The target is invasion protein IalB from Rhodobacterales.

Target sequence: MIKNLVLLALCLPSFVSADTAYWEYRDWRVMVESFDTGEDHRVNCTAMTGGDGDPSLRIEISNGDALPPSYYPVPVLYEGAPRGYPTMMQDGQRVLFTFDDASLTEGFVSAGFDDQGFAWAQAHAHDSDSLWLLQQMRQLNTLWVTLDGEIVYEASLNGFTAAYGKIAEQCGFSTAGVIDVR

Starting minibinder sequence: RRSRFDRDDRRNRHYFFFELTYGGHRIKLAFMFDLSTDELKLIHFESDFADDFLDRLLDFLERNDFDPDDFRSFRDFYDDLRDLLRDFFDRFLR

All structures and binding outcomes described here are computed, not measured.

## Round 1

Our model suggests that R2H+F74Y+R75K leaves recognition of the target essentially unchanged. In the binder's third helix, Y74 keeps the phenylalanine's packing on target G53, G80, A81 and P82 and adds a hydrogen bond to the A81 backbone. K75 retains the salt bridge to target D52 but loses the one to D54, possibly offsetting that gain. The starting design remains the template, on which the next swaps are made.

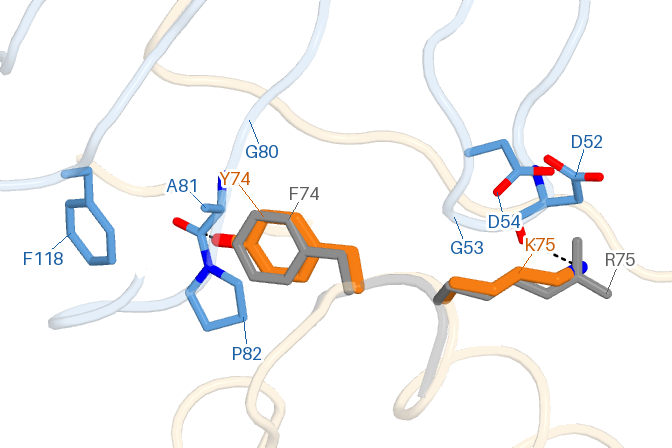
F74Y and R75K near target D52, D54 and A81, with old side chains gray, new ones orange and target residues blue. Dashes in these pictures mark polar contacts in a single prediction; the text follows the consensus of the predictions, so the two can differ.

## Round 2

Here R10F+H44F+Y78R keeps predicted binding steady. In the first helix, F10 gives up a salt bridge to target D65 but packs on N44 as well as E60. Binder F44 and R78 keep their predecessors' partners, target Y22 and D52. The pose shifts, drawing binder F17 off target M31 and G50. The swaps are not kept.

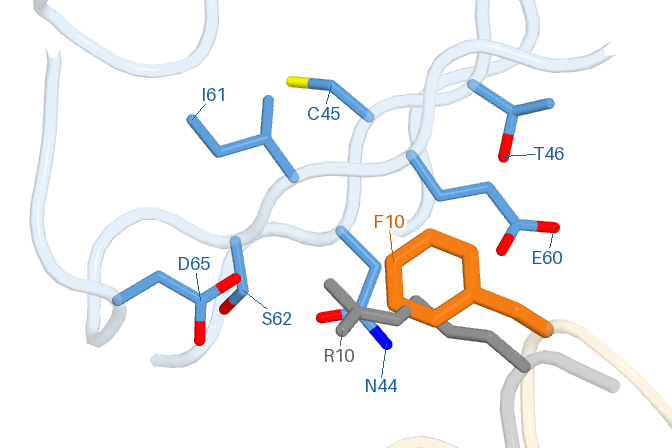
R10F beside target N44, E60 and D65.

## Round 3

Adding H14F+L54I+Y78S to the template should make binding weaker. F14, on the first strand, extends its packing from target G80 to E79, while I54 makes little contact. Binder S78 still meets target D52, but F17 again leaves M31 and G50. Losing the large ring at binder position 78 may contribute.

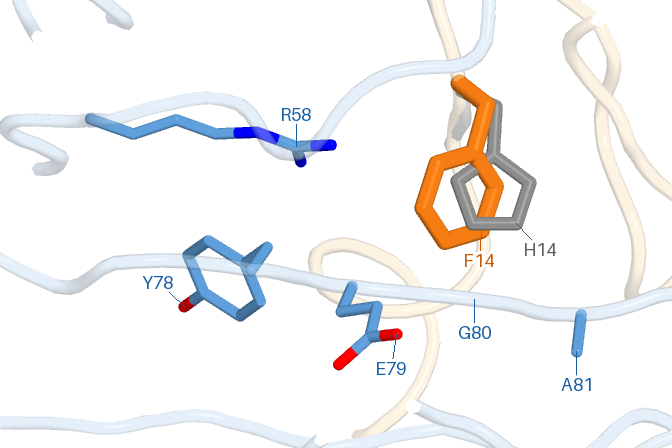
H14F near target E79 and G80.

## Round 4

Predicted engagement of the target by the F16L+D65M+F66Y variant persists almost unchanged. L16 only grazes target G53, and M65 loses the aspartate's hydrogen bonds to the backbone of target M1 and I2. Position 66 stays out of contact. These interactions appear dispensable, but the template stands.

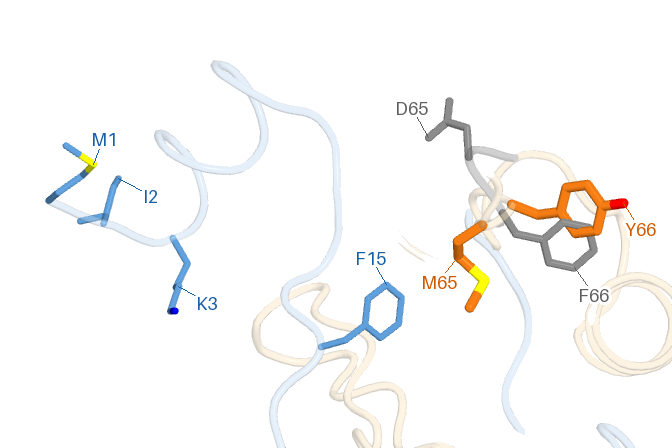
D65M and F66Y with target M1, I2, K3 and F15.

## Round 5

In the predictions, the R10F+S36R+H44Y mutant looks like an improvement, and it becomes the template. F10 trades the salt bridge with target D65 for packing across N44, E60 and I61, a strand surface that may suit a flat ring. Y44 stays against target Y22, and R36 scarcely reaches Q116. Since F10 brought no net gain in round 2, the accompanying swaps, or keeping binder Y78, probably matter.

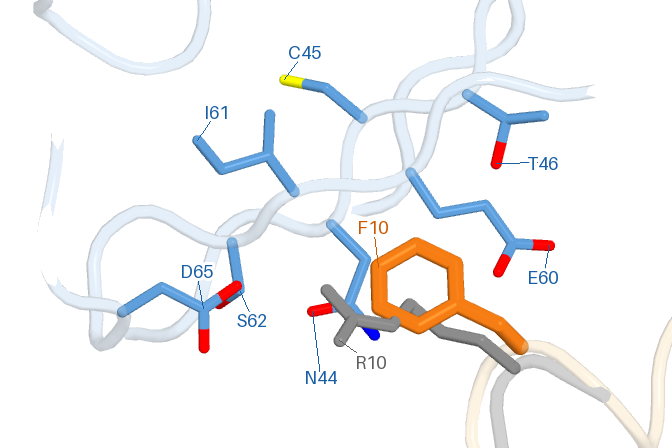
R10F beside target N44, E60 and I61.

## Round 6

Our model suggests that R1G+D9F+L85V has little effect on recognition. In the first helix, F9 exchanges a salt bridge with target R42 for packing on E33, F35 and N44, plausibly an even trade. Binder positions 1 and 85 have no stable contacts before or after. The template is retained.

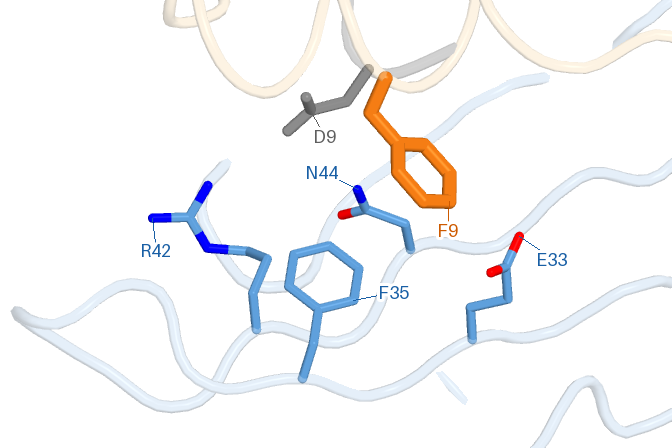
D9F among target E33, F35, R42 and N44.

## Round 7

Here F10V+F49Y+P68K lowers predicted binding. The smaller V10 keeps target E60 but no longer covers N44 or I61. Loop residue K68 gains contacts with target Q116 and F118, yet brings positive charge near R83, which loses its salt bridge to binder D38. Either change could be responsible; Y49 stays away from the target.

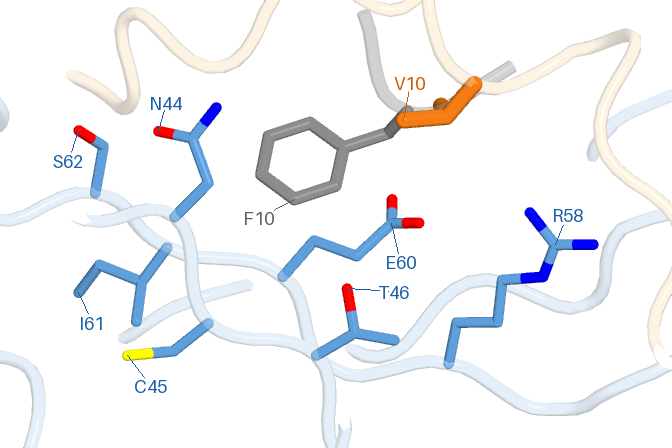
F10V near target N44, E60 and I61.

## Round 8

Adding R7Y+L42Y+Y78K should make binding weaker. Y7 cannot preserve the first helix's salt bridge from this position to target D65, and Y42 makes no stable contact. Binder K78 gains a salt bridge to target D52, but the pose shifts, separating F10 from target I61 and D9 from R42. The new charge pair apparently fails to compensate.

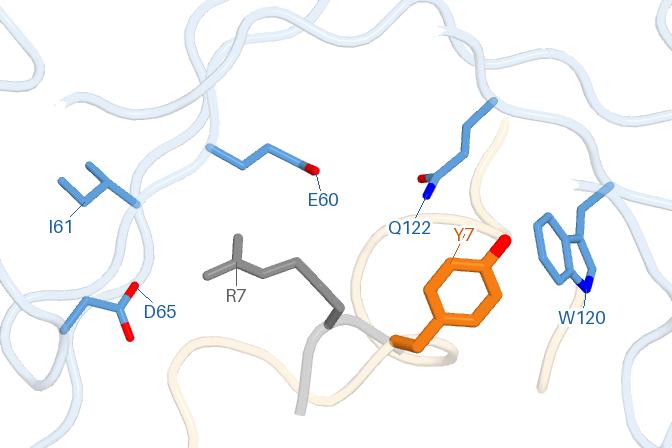
R7Y near target D65 and Q122.

## Round 9

Predicted engagement by the F10K+I43D+D51V variant wanes sharply. No reliable pose emerges, so the new contacts are unknown. The swaps remove F10's ring and put a charge where third-strand I43 packed on target T20; position 51 had no stable contact. Losing two hydrophobic contacts is a plausible cause.

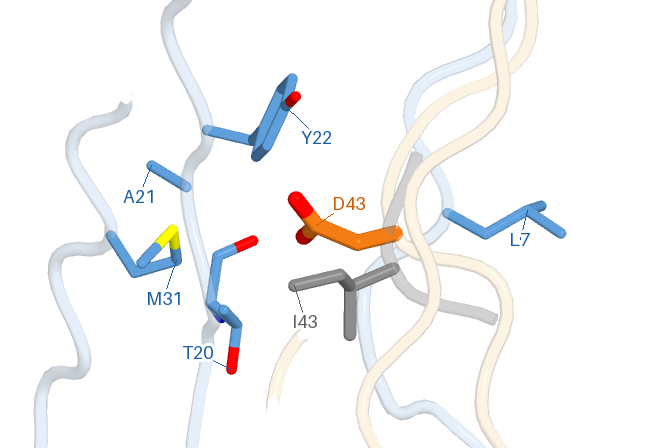
I43D near target T20 and Y22, with the variant laid onto the template's pose.

## Round 10

The F49T+F74Y+Y78E mutant looks like a step backward in predicted binding. T49 is out of contact, and Y74 keeps the template's packing without the hydrogen bond seen in round 1. Binder E78 sets a negative charge beside target D52, making repulsion a likely contributor, although serine and lysine here also accompanied declines.

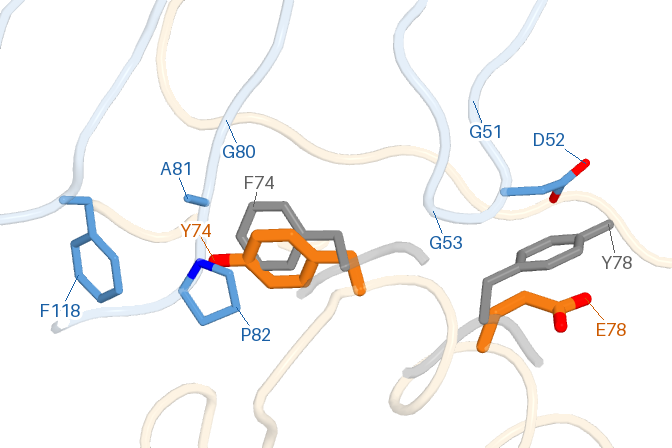
F74Y and Y78E near target D52, G80 and P82.

## Round 11

Our model suggests that Y15L+L35F+F74W hinders recognition. On the first strand, L15 keeps target M31 but loses M48. The larger F35 and W74 reach further, to target Q116 and F118 respectively, but the pose shifts and binder F10 and R11 lose backbone hydrogen bonds. Reduced methionine packing or added bulk may explain the decline.

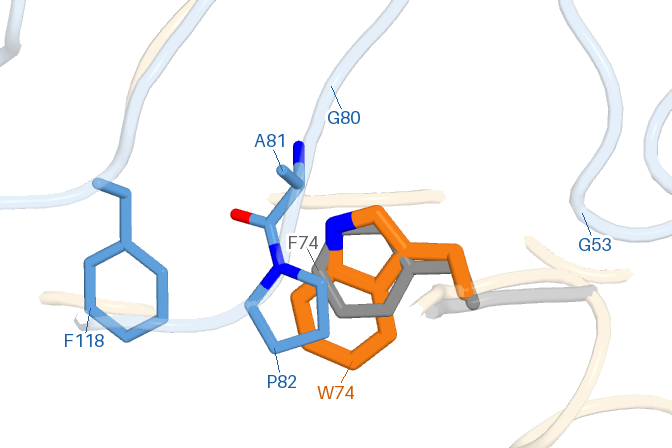
F74W near target A81, P82 and F118.

## Round 12

Here Y15V+Y44W+D69E greatly lowers predicted binding. V15 still touches target M31 and M48, W44 adds target F15 to Y22, and E69 keeps the salt bridge to target R83 but loses the hydrogen bond to its backbone. Binder D38 also parts from R83, and F17 from M31. These losses do not clearly account for so large a drop.

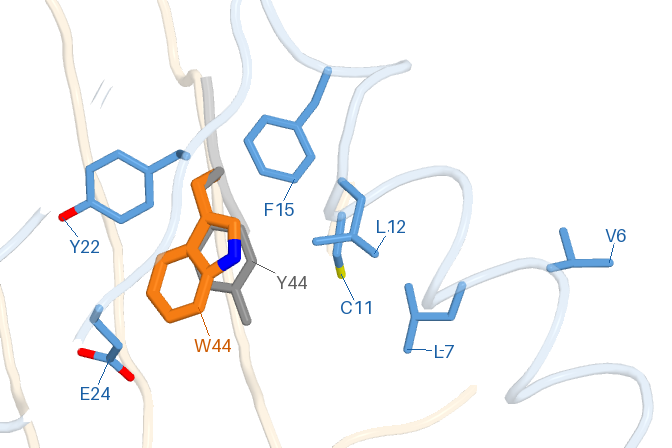
Y44W beside target F15 and Y22.

## Round 13

Adding L35V+E39Q+F71L should make binding weaker. V35 still packs on target F118, Q39 newly meets L8 and C11, and L71 remains marginal to the interface. As the pose shifts, binder D69 loses its hydrogen bond to the target R83 backbone, but the contacts otherwise offer little explanation.

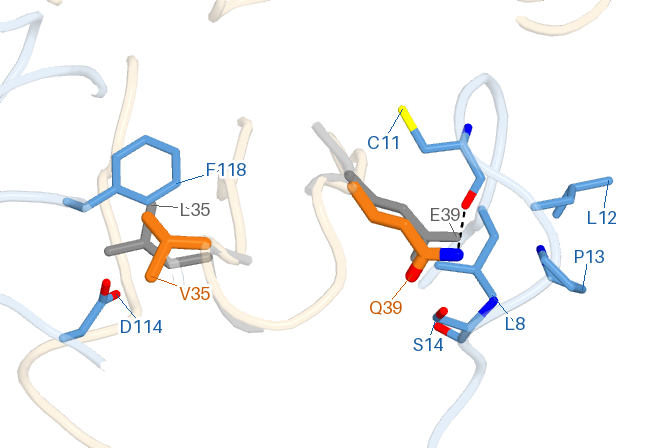
E39Q and L35V with target L8, C11 and F118.

## Round 14

Predicted engagement by the H14N+K28Y+S47L variant wanes. N14 loses the histidine's hydrogen bond to target Y78 and most of its packing on Y78 and G80. On the second strand, neutral Y28 forfeits the salt bridge to target E24, while L47 makes no stable contact. Both losses probably contribute.

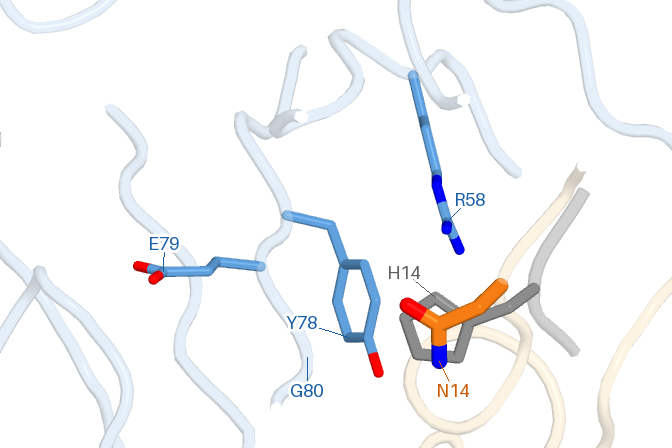
H14N near target Y78 and G80.

## Round 15

The R2L+D9F+L35T mutant looks like an improvement in predicted binding, and it becomes the template. L2 packs on target E60, where arginine merely brushed G64, and F9 again covers E33, F35 and N44. T35 keeps target F118 and adds a hydrogen bond to D114, which leucine's side chain cannot make. In the shifted pose, binder R1 pairs with target D127. F9 gave no net gain in round 6, so the combination likely matters.

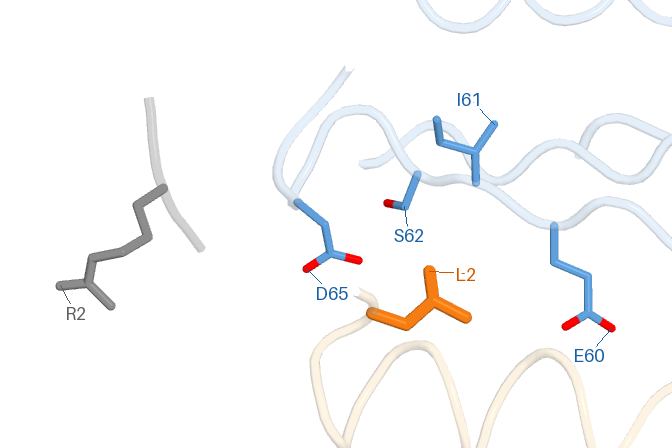
R2L near target E60, with the old binder laid onto the new pose.

## Final design and target preferences

The best design overall combines the swaps of rounds 5 and 15, R2L+D9F+R10F+L35T+S36R+H44Y.

Final sequence: RLSRFDRDFFRNRHYFFFELTYGGHRIKLAFMFDTRTDELKLIYFESDFADDFLDRLLDFLERNDFDPDDFRSFRDFYDDLRDLLRDFFDRFLR

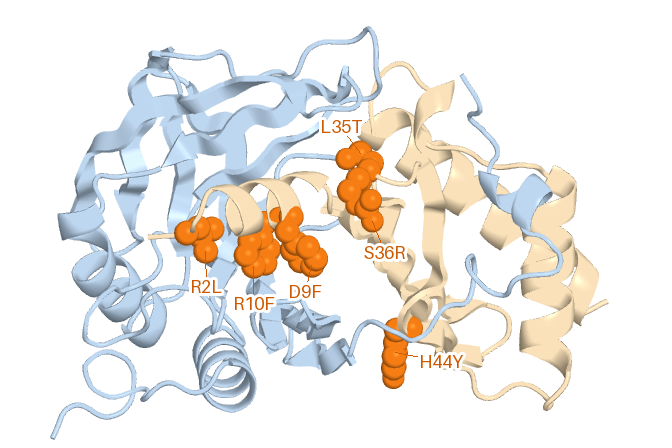
The final complex, with the target pale blue, the binder pale orange and side chains that differ from the start as orange spheres.

The predictions favor aromatic rings over the target's strands: binder F9 and F10 across target E33, F35, N44, E60 and I61, and binder Y15, F17 and Y44 over M31, M48 and Y22. Binder F74 covers target G80 to P82, with tyrosine tolerated in one variant, and Y78 rests on D52. Nonpolar L2 and I43, the small polar T35 and H14 meet target E60, T20, D114 and Y78, respectively. Opposite charges complete the modelled interface: binder R1 with target D127, R13 with E33, K28 with E24, R75 with D52 and D54, and D38 and D69 with R83.

The predictions disfavor variants that shrink binder positions 10, 14 or 15, replace Y78 with serine, lysine or glutamate, put a charge at 43, remove the positive charge at 7 or 28, or place like charges beside target D52 or R83. Because every round combines swaps, each single-position preference remains an inference.